# Fitting a minibinder to an archaeal adenylate kinase

The site on this putative adenylate kinase from Euryarchaeota posed a mixed chemical problem. Hydrophobic side chains, which favor burial, lay among carboxylates, which resist losing their water unless given a polar partner. A 77-residue helical minibinder had to accommodate both.

Target sequence: MICITGTPGVGKTTLAGILRERGLEVISLGELIRQKGFVLGRDPIRGYLEADIEAACSHLQEMEGLDVVEGHLSHLCRSCSMVIVLRLHPEVLRGRLEGRGYPEGKVLENLEAEALDVCTVEAFEIHGERVHEVDTTGRSPHEVADIITDIMNGSRVCPPGGVDFSGWLLG

Starting binder: DRVRELERRLRALEPAIRFYYERKGNAEGAEPIFRHVRFLVRRGNVEALENLLEYKRRIVEELGADDPDAFLDDDDD

Here is the predicted structure of the unmutated complex.
Amino acid sequence: MICITGTPGVGKTTLAGILRERGLEVISLGELIRQKGFVLGRDPIRGYLEADIEAACSHLQEMEGLDVVEGHLSHLCRSCSMVIVLRLHPEVLRGRLEGRGYPEGKVLENLEAEALDVCTVEAFEIHGERVHEVDTTGRSPHEVADIITDIMNGSRVCPPGGVDFSGWLLG
Amino acid sequence: DRVRELERRLRALEPAIRFYYERKGNAEGAEPIFRHVRFLVRRGNVEALENLLEYKRRIVEELGADDPDAFLDDDDD
């Protein structure tokens, strides 16, 4: 299976819809975790549910005919044959997260993570050169889907490290 | 060469960055920054390393503002 990841708000859900329309079998990791109860419990300090990523990844590995799993933690599954990290400029991401009603602290945490390449770094440490980065800034969801299709069929390579938003950290 | 110099300077700031996050109650918050340095060095991205060095320098400067004991001249009078 191919894993599509990225900071929350980069457009994974919209992209997943387009890929399904194109005939791919796509699973939302977050929805799977919730539906199957892959949780370790509640974080006693923060109060939110902690995902059992190992159980979710094991479940996905047993599924036949699965083309794509999408989610901001999907790159943690070692069984990914390829990882595609969606990137979005932090100022555009800010607008999306604020539009979702995220508290300011959670917004800033995600913007810092995007500027520090957190998803790419995590994916690269597990999967190495099987990681591709796609900058979605200024691109329509269909343009992004086209790029991803080209990566999936091998006609395009987008190596990790090609997207740099570190300048945002200074602004 | 330039990459190695930037790595050396960034690594020199790691104890202060770790202390900053520990004082904020988020000791693990420093790890993404350290992993980022290793990644940028491996990729040879000089411009990103320079940006990260300035970012870390600003964190250390903020640490002085958040921990007055670290920068107080102890007036022994």

The binder initially met the target through its second and third helices. Each mutant was compared with the reference, the best design up to that point. All structures and effects described here were computed, not measured.

## D74A

Binder residue D74, in the fourth helix, had no lasting contact with the target. Replacing it with alanine was expected to leave affinity essentially unchanged, so the starting design remained the reference. A74 was likewise out of contact.

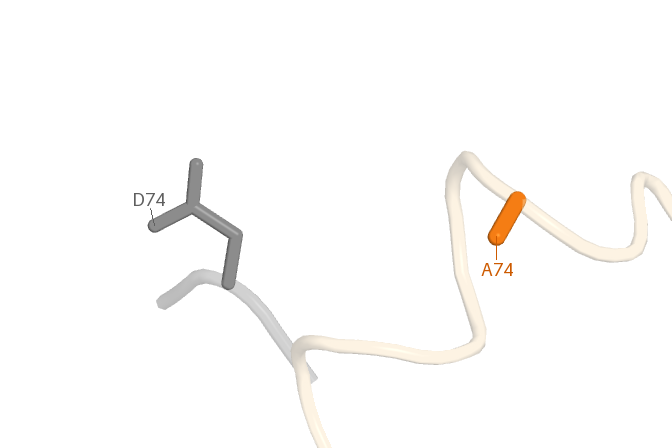
D74A, with no target residue near enough to draw; close-ups show old side chains in gray, new ones in orange and target residues in blue. Here and below, any dashes link polar atoms that lie close in one sampled model; some don't hold up in repeat predictions, and the text doesn't count them.

## R35Y

In the binder's second helix, R35 formed a salt bridge with target E125. The tyrosine mutant was expected to be a weaker binder and was set aside. It could not be placed reliably on the target, perhaps because a neutral ring cannot replace arginine's charge pairing.

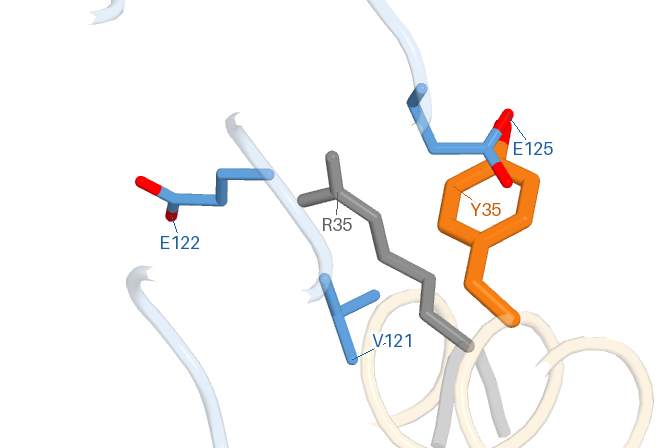
R35Y with target V121, E122 and E125.

## H36K, R43M and L52Y

Binder H36 rested against target L116 and D117, hydrogen bonding to the former's backbone and to the latter. R43 paired with target E129 and lay against P160, hydrogen bonding to its backbone, while the binder's L52 grazed target L116. Together, the mutations were expected to reduce affinity, and none was kept. The binding geometry became uncertain. Methionine cannot supply R43's polar interactions, but any of the changes could have been responsible.

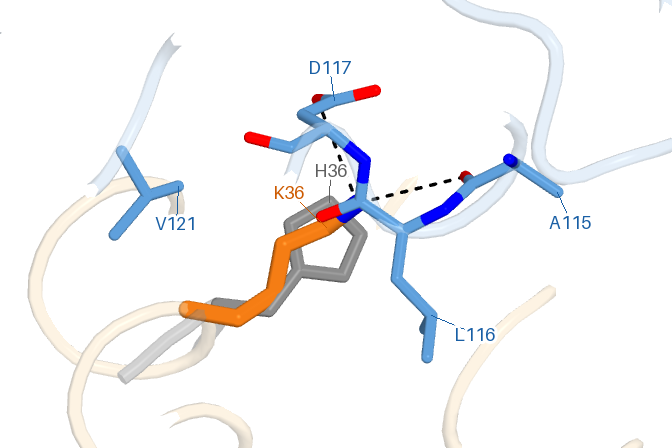
H36K with target A115, L116, D117 and V121.

## Y55I

Y55, in the binder's third helix, hydrogen bonded to target E112 and leaned on L169. Isoleucine was expected to reduce affinity and was not adopted. No dependable binding arrangement emerged; the shorter side chain, lacking a hydroxyl, probably could not reproduce tyrosine's contacts.

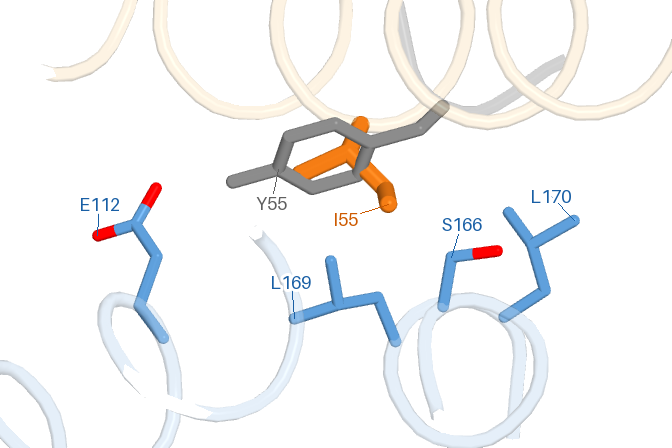
Y55I with target E112, S166, L169 and L170.

## N26D, H36R and A65L

Binder N26, in a loop, and A65, in the third helix, made no persistent target contacts, whereas H36 engaged target L116 and D117. This combination was expected to enhance affinity and became the reference.

R36 still lay against both residues and now formed salt bridges with target D117 and D164. Arginine's long, positively charged side chain suits neighboring carboxylates, making it the likeliest contributor, although it was never tested alone. D26 and L65 made no contacts. Elsewhere, binder N45 hydrogen bonded to the backbone of target G161, R43 reached target F124, and N51 exchanged target S166 and L170 for D164.

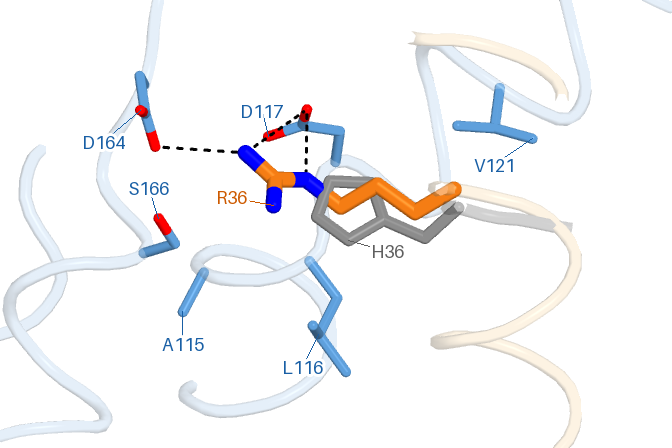
H36R with target A115, L116, D117, V121, D164 and S166.

## R35L, A48V and R58L

Binder R35 now bridged target E122 and E125. A48 lightly touched target D164, and R58 lay against target L170, hydrogen bonding to its backbone. The mutant was expected to be a much weaker binder and was discarded. Its position on the target was unresolved. Trading polar interactions for hydrophobic side chains was plausibly costly, though the individual effects could not be separated.

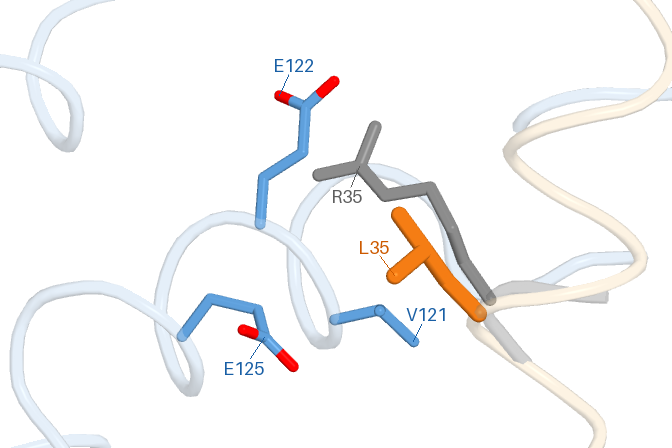
R35L with target V121, E122 and E125.

## G29K

G29, in the binder's second helix, had no regular target partner. Introducing lysine was expected to reduce affinity, so glycine stayed. K29 only brushed target E112, without forming a salt bridge, and the contacts did not explain the loss.

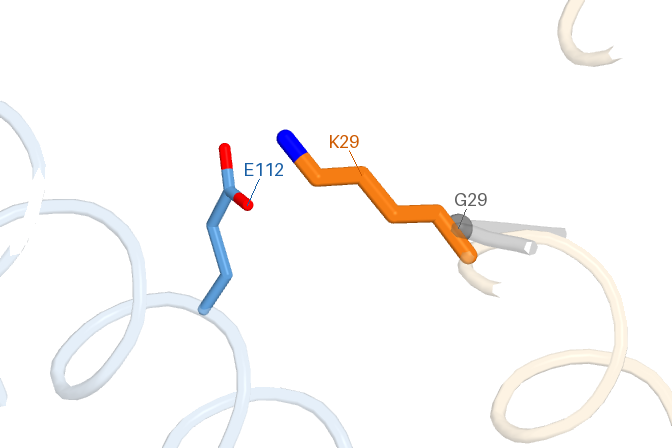
G29K with target E112.

## R35N

This mutation replaced the binder arginine that paired with target E122 and E125. A weaker binder was expected, and the reference stood. N35 lost the salt bridges and merely skimmed target V121. As with tyrosine, polarity alone seemed insufficient: the position apparently needed reach and positive charge.

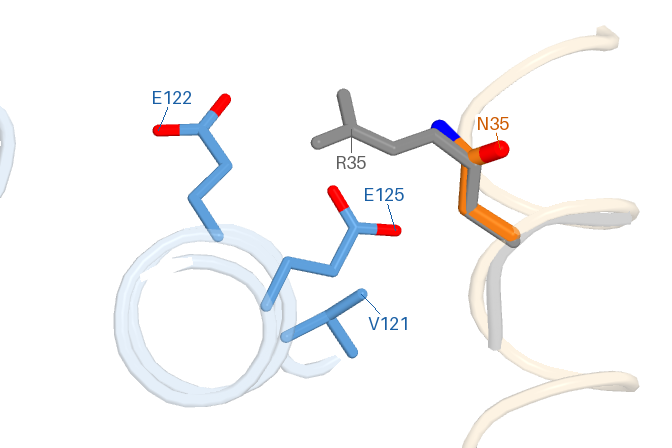
R35N with target V121, E122 and E125.

## L40E

Binder L40, in the second helix, made marginal contact with target D117. Glutamate was expected to have little effect on affinity and was not retained. It placed a negative charge near D117, and binder R43 lost its salt bridge to target E129. New hydrogen bonds from binder R36 and R43 to the target backbone may have compensated.

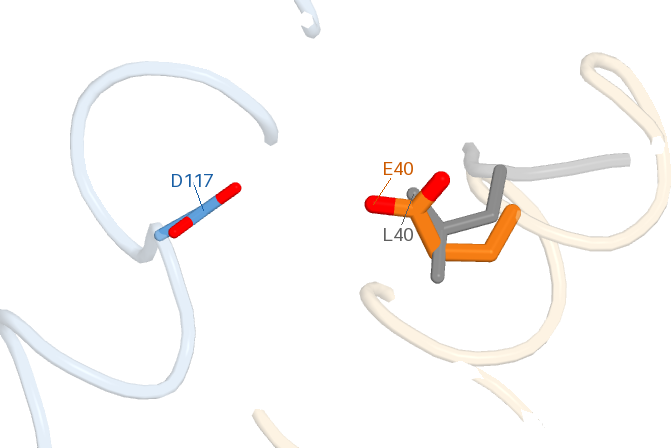
L40E with target D117.

## P32Q

P32, in the binder's second helix, only grazed target L116 and V118. Glutamine was expected to enhance affinity, and this mutant became the reference. Q32 settled against V118, while binder R36 gained contact with target V121 and a hydrogen bond to the L116 backbone, though some other contacts lapsed. The longer side chain probably covered V118 better, and removing proline may also have steadied the helix.

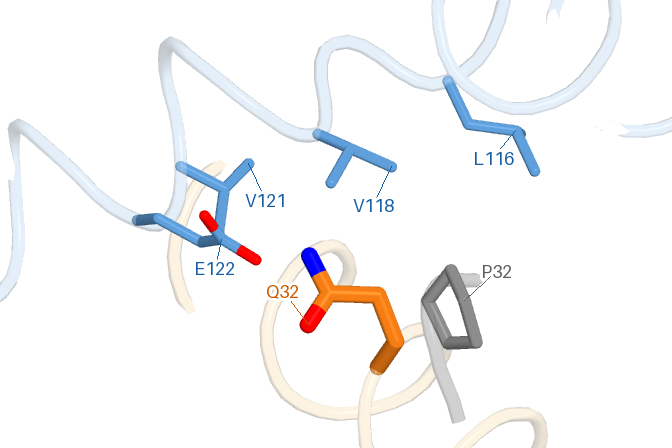
P32Q with target L116, V118, V121 and E122.

## F34H

Binder F34 lay in the second helix without a sustained target contact. With histidine there, the design was expected to be a stronger binder, and it was carried forward. H34 did not engage the target either. Binder R36 regained close contact with target D117, but binder D26 approached the like-charged target E112. These shifts offered no clear explanation, suggesting an indirect effect.

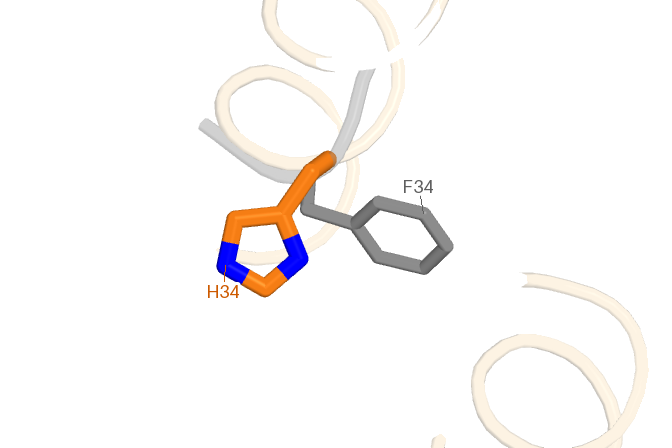
F34H, with no target residue near enough to draw.

## F39W

Binder F39 nestled among target T120, V121, F124, P160 and G161. Enlarging it to tryptophan was expected to reduce affinity sharply, so phenylalanine was retained. The mutant had no well-defined placement, suggesting that the larger ring did not fit this largely nonpolar pocket.

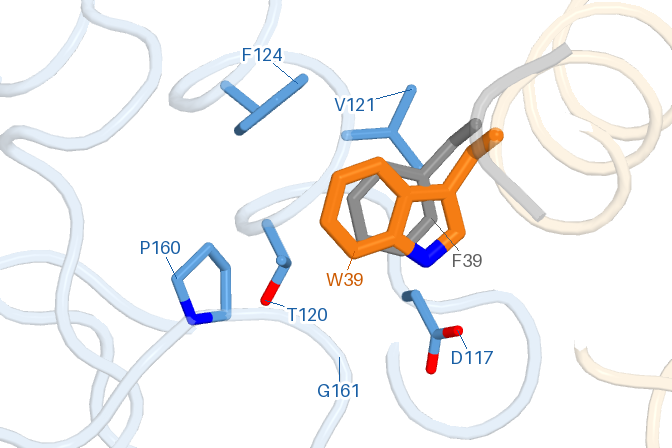
F39W with target D117, T120, V121, F124, P160 and G161.

## L52M

From the binder's third helix, L52 just reached target L116. The methionine mutant was expected to be a stronger binder and became the reference. M52 made fuller contact with L116, and binder Y55 gained contact with target L170, although R36 lost its hydrogen bond to the L116 backbone. A slender, flexible chain probably closed the gap better than branched leucine. Bulkier tyrosine had been tried only alongside other mutations.

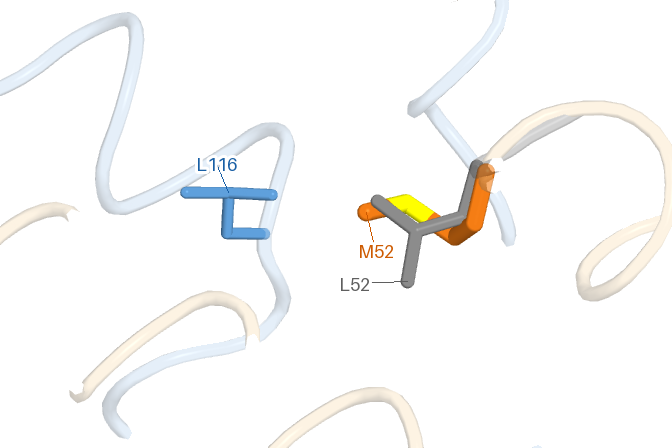
L52M with target L116.

## R43P

Binder R43 formed a salt bridge with target E129 and both contacted P160 and hydrogen bonded to its backbone. Proline was expected to make a far weaker binder and was rejected. P43 lost all these interactions and may also have distorted the helix. A new salt bridge between binder R38 and target E125 evidently did not make up the difference.

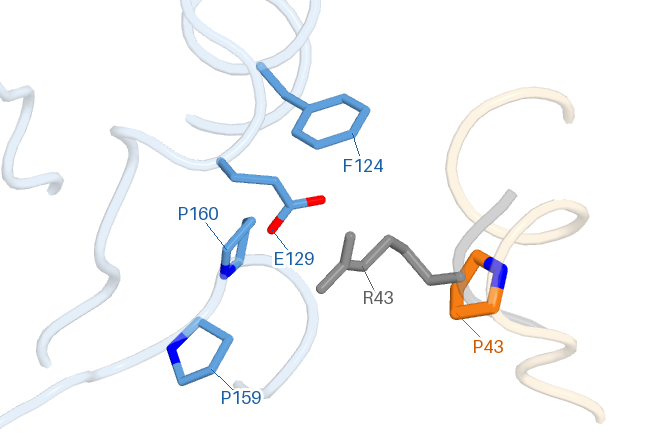
R43P with target F124, E129, P159 and P160.

## Q32K

Binder Q32 rested on target V118. Lysine was expected to give comparable affinity, and glutamine was kept. K32 preserved the contact, while binder R38 paired with target E125. Glutamine and lysine both offer flexible methylene chains, which probably mattered more here than their terminal groups.

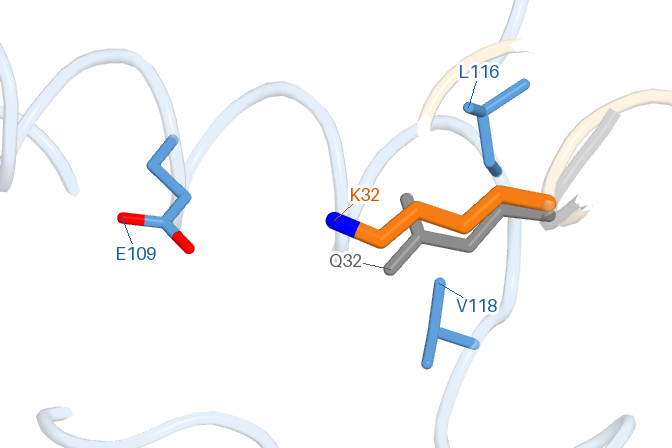
Q32K with target E109, L116 and V118.

## I17V

I17, in the binder's first helix, had no stable target contact. No appreciable change in affinity was expected from valine, and the reference was unchanged. V17 also stayed clear of the target, so the lost carbon apparently mattered little.

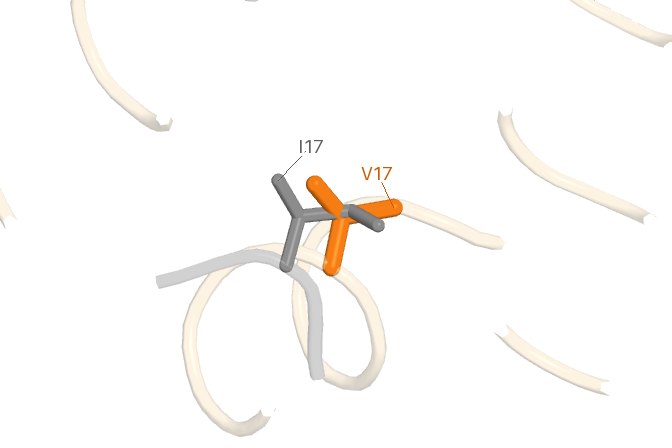
I17V, with no target residue near enough to draw.

## The resulting design

The best design combined N26D, P32Q, F34H, H36R, L52M and A65L. Its interface was modelled with confidence, and it was expected to be a much stronger binder than the starting design.

Final binder: DRVRELERRLRALEPAIRFYYERKGDAEGAEQIHRRVRFLVRRGNVEALENMLEYKRRIVEELGLDDPDAFLDDDDD

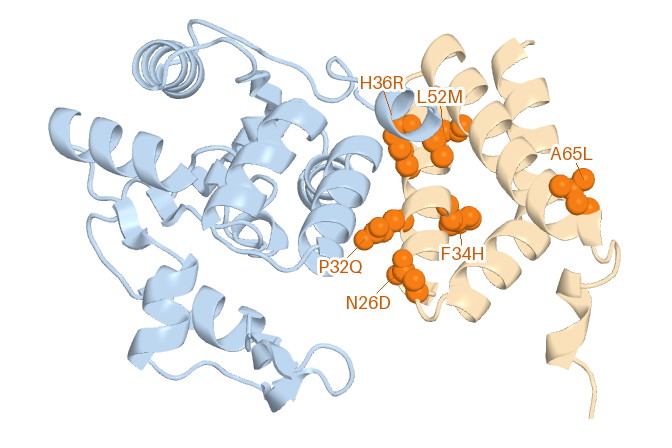
The final complex, with the target in pale blue, the binder in pale orange and side chains that differ from the start as orange spheres.

## What this target wants

The predictions favored phenylalanine at binder position 39, in the pocket around target V121, F124 and P160, flanked by arginines: R35 for target E125, R43 for E129 and the P160 backbone, and probably R36 for D117 and D164. They also favored flexible side chains against the exposed hydrophobic residues, with glutamine or lysine at position 32 on target V118 and methionine at 52 on L116. Tyrosine was preferred at 55, beside target L169 and L170, with binder R58 also engaging L170.

The predictions argued against neutral replacements for R35, tryptophan at 39, proline at 43, isoleucine at 55 and lysine at 29. Positive charge was favored where it could form a salt bridge, but mere proximity to a carboxylate was not enough.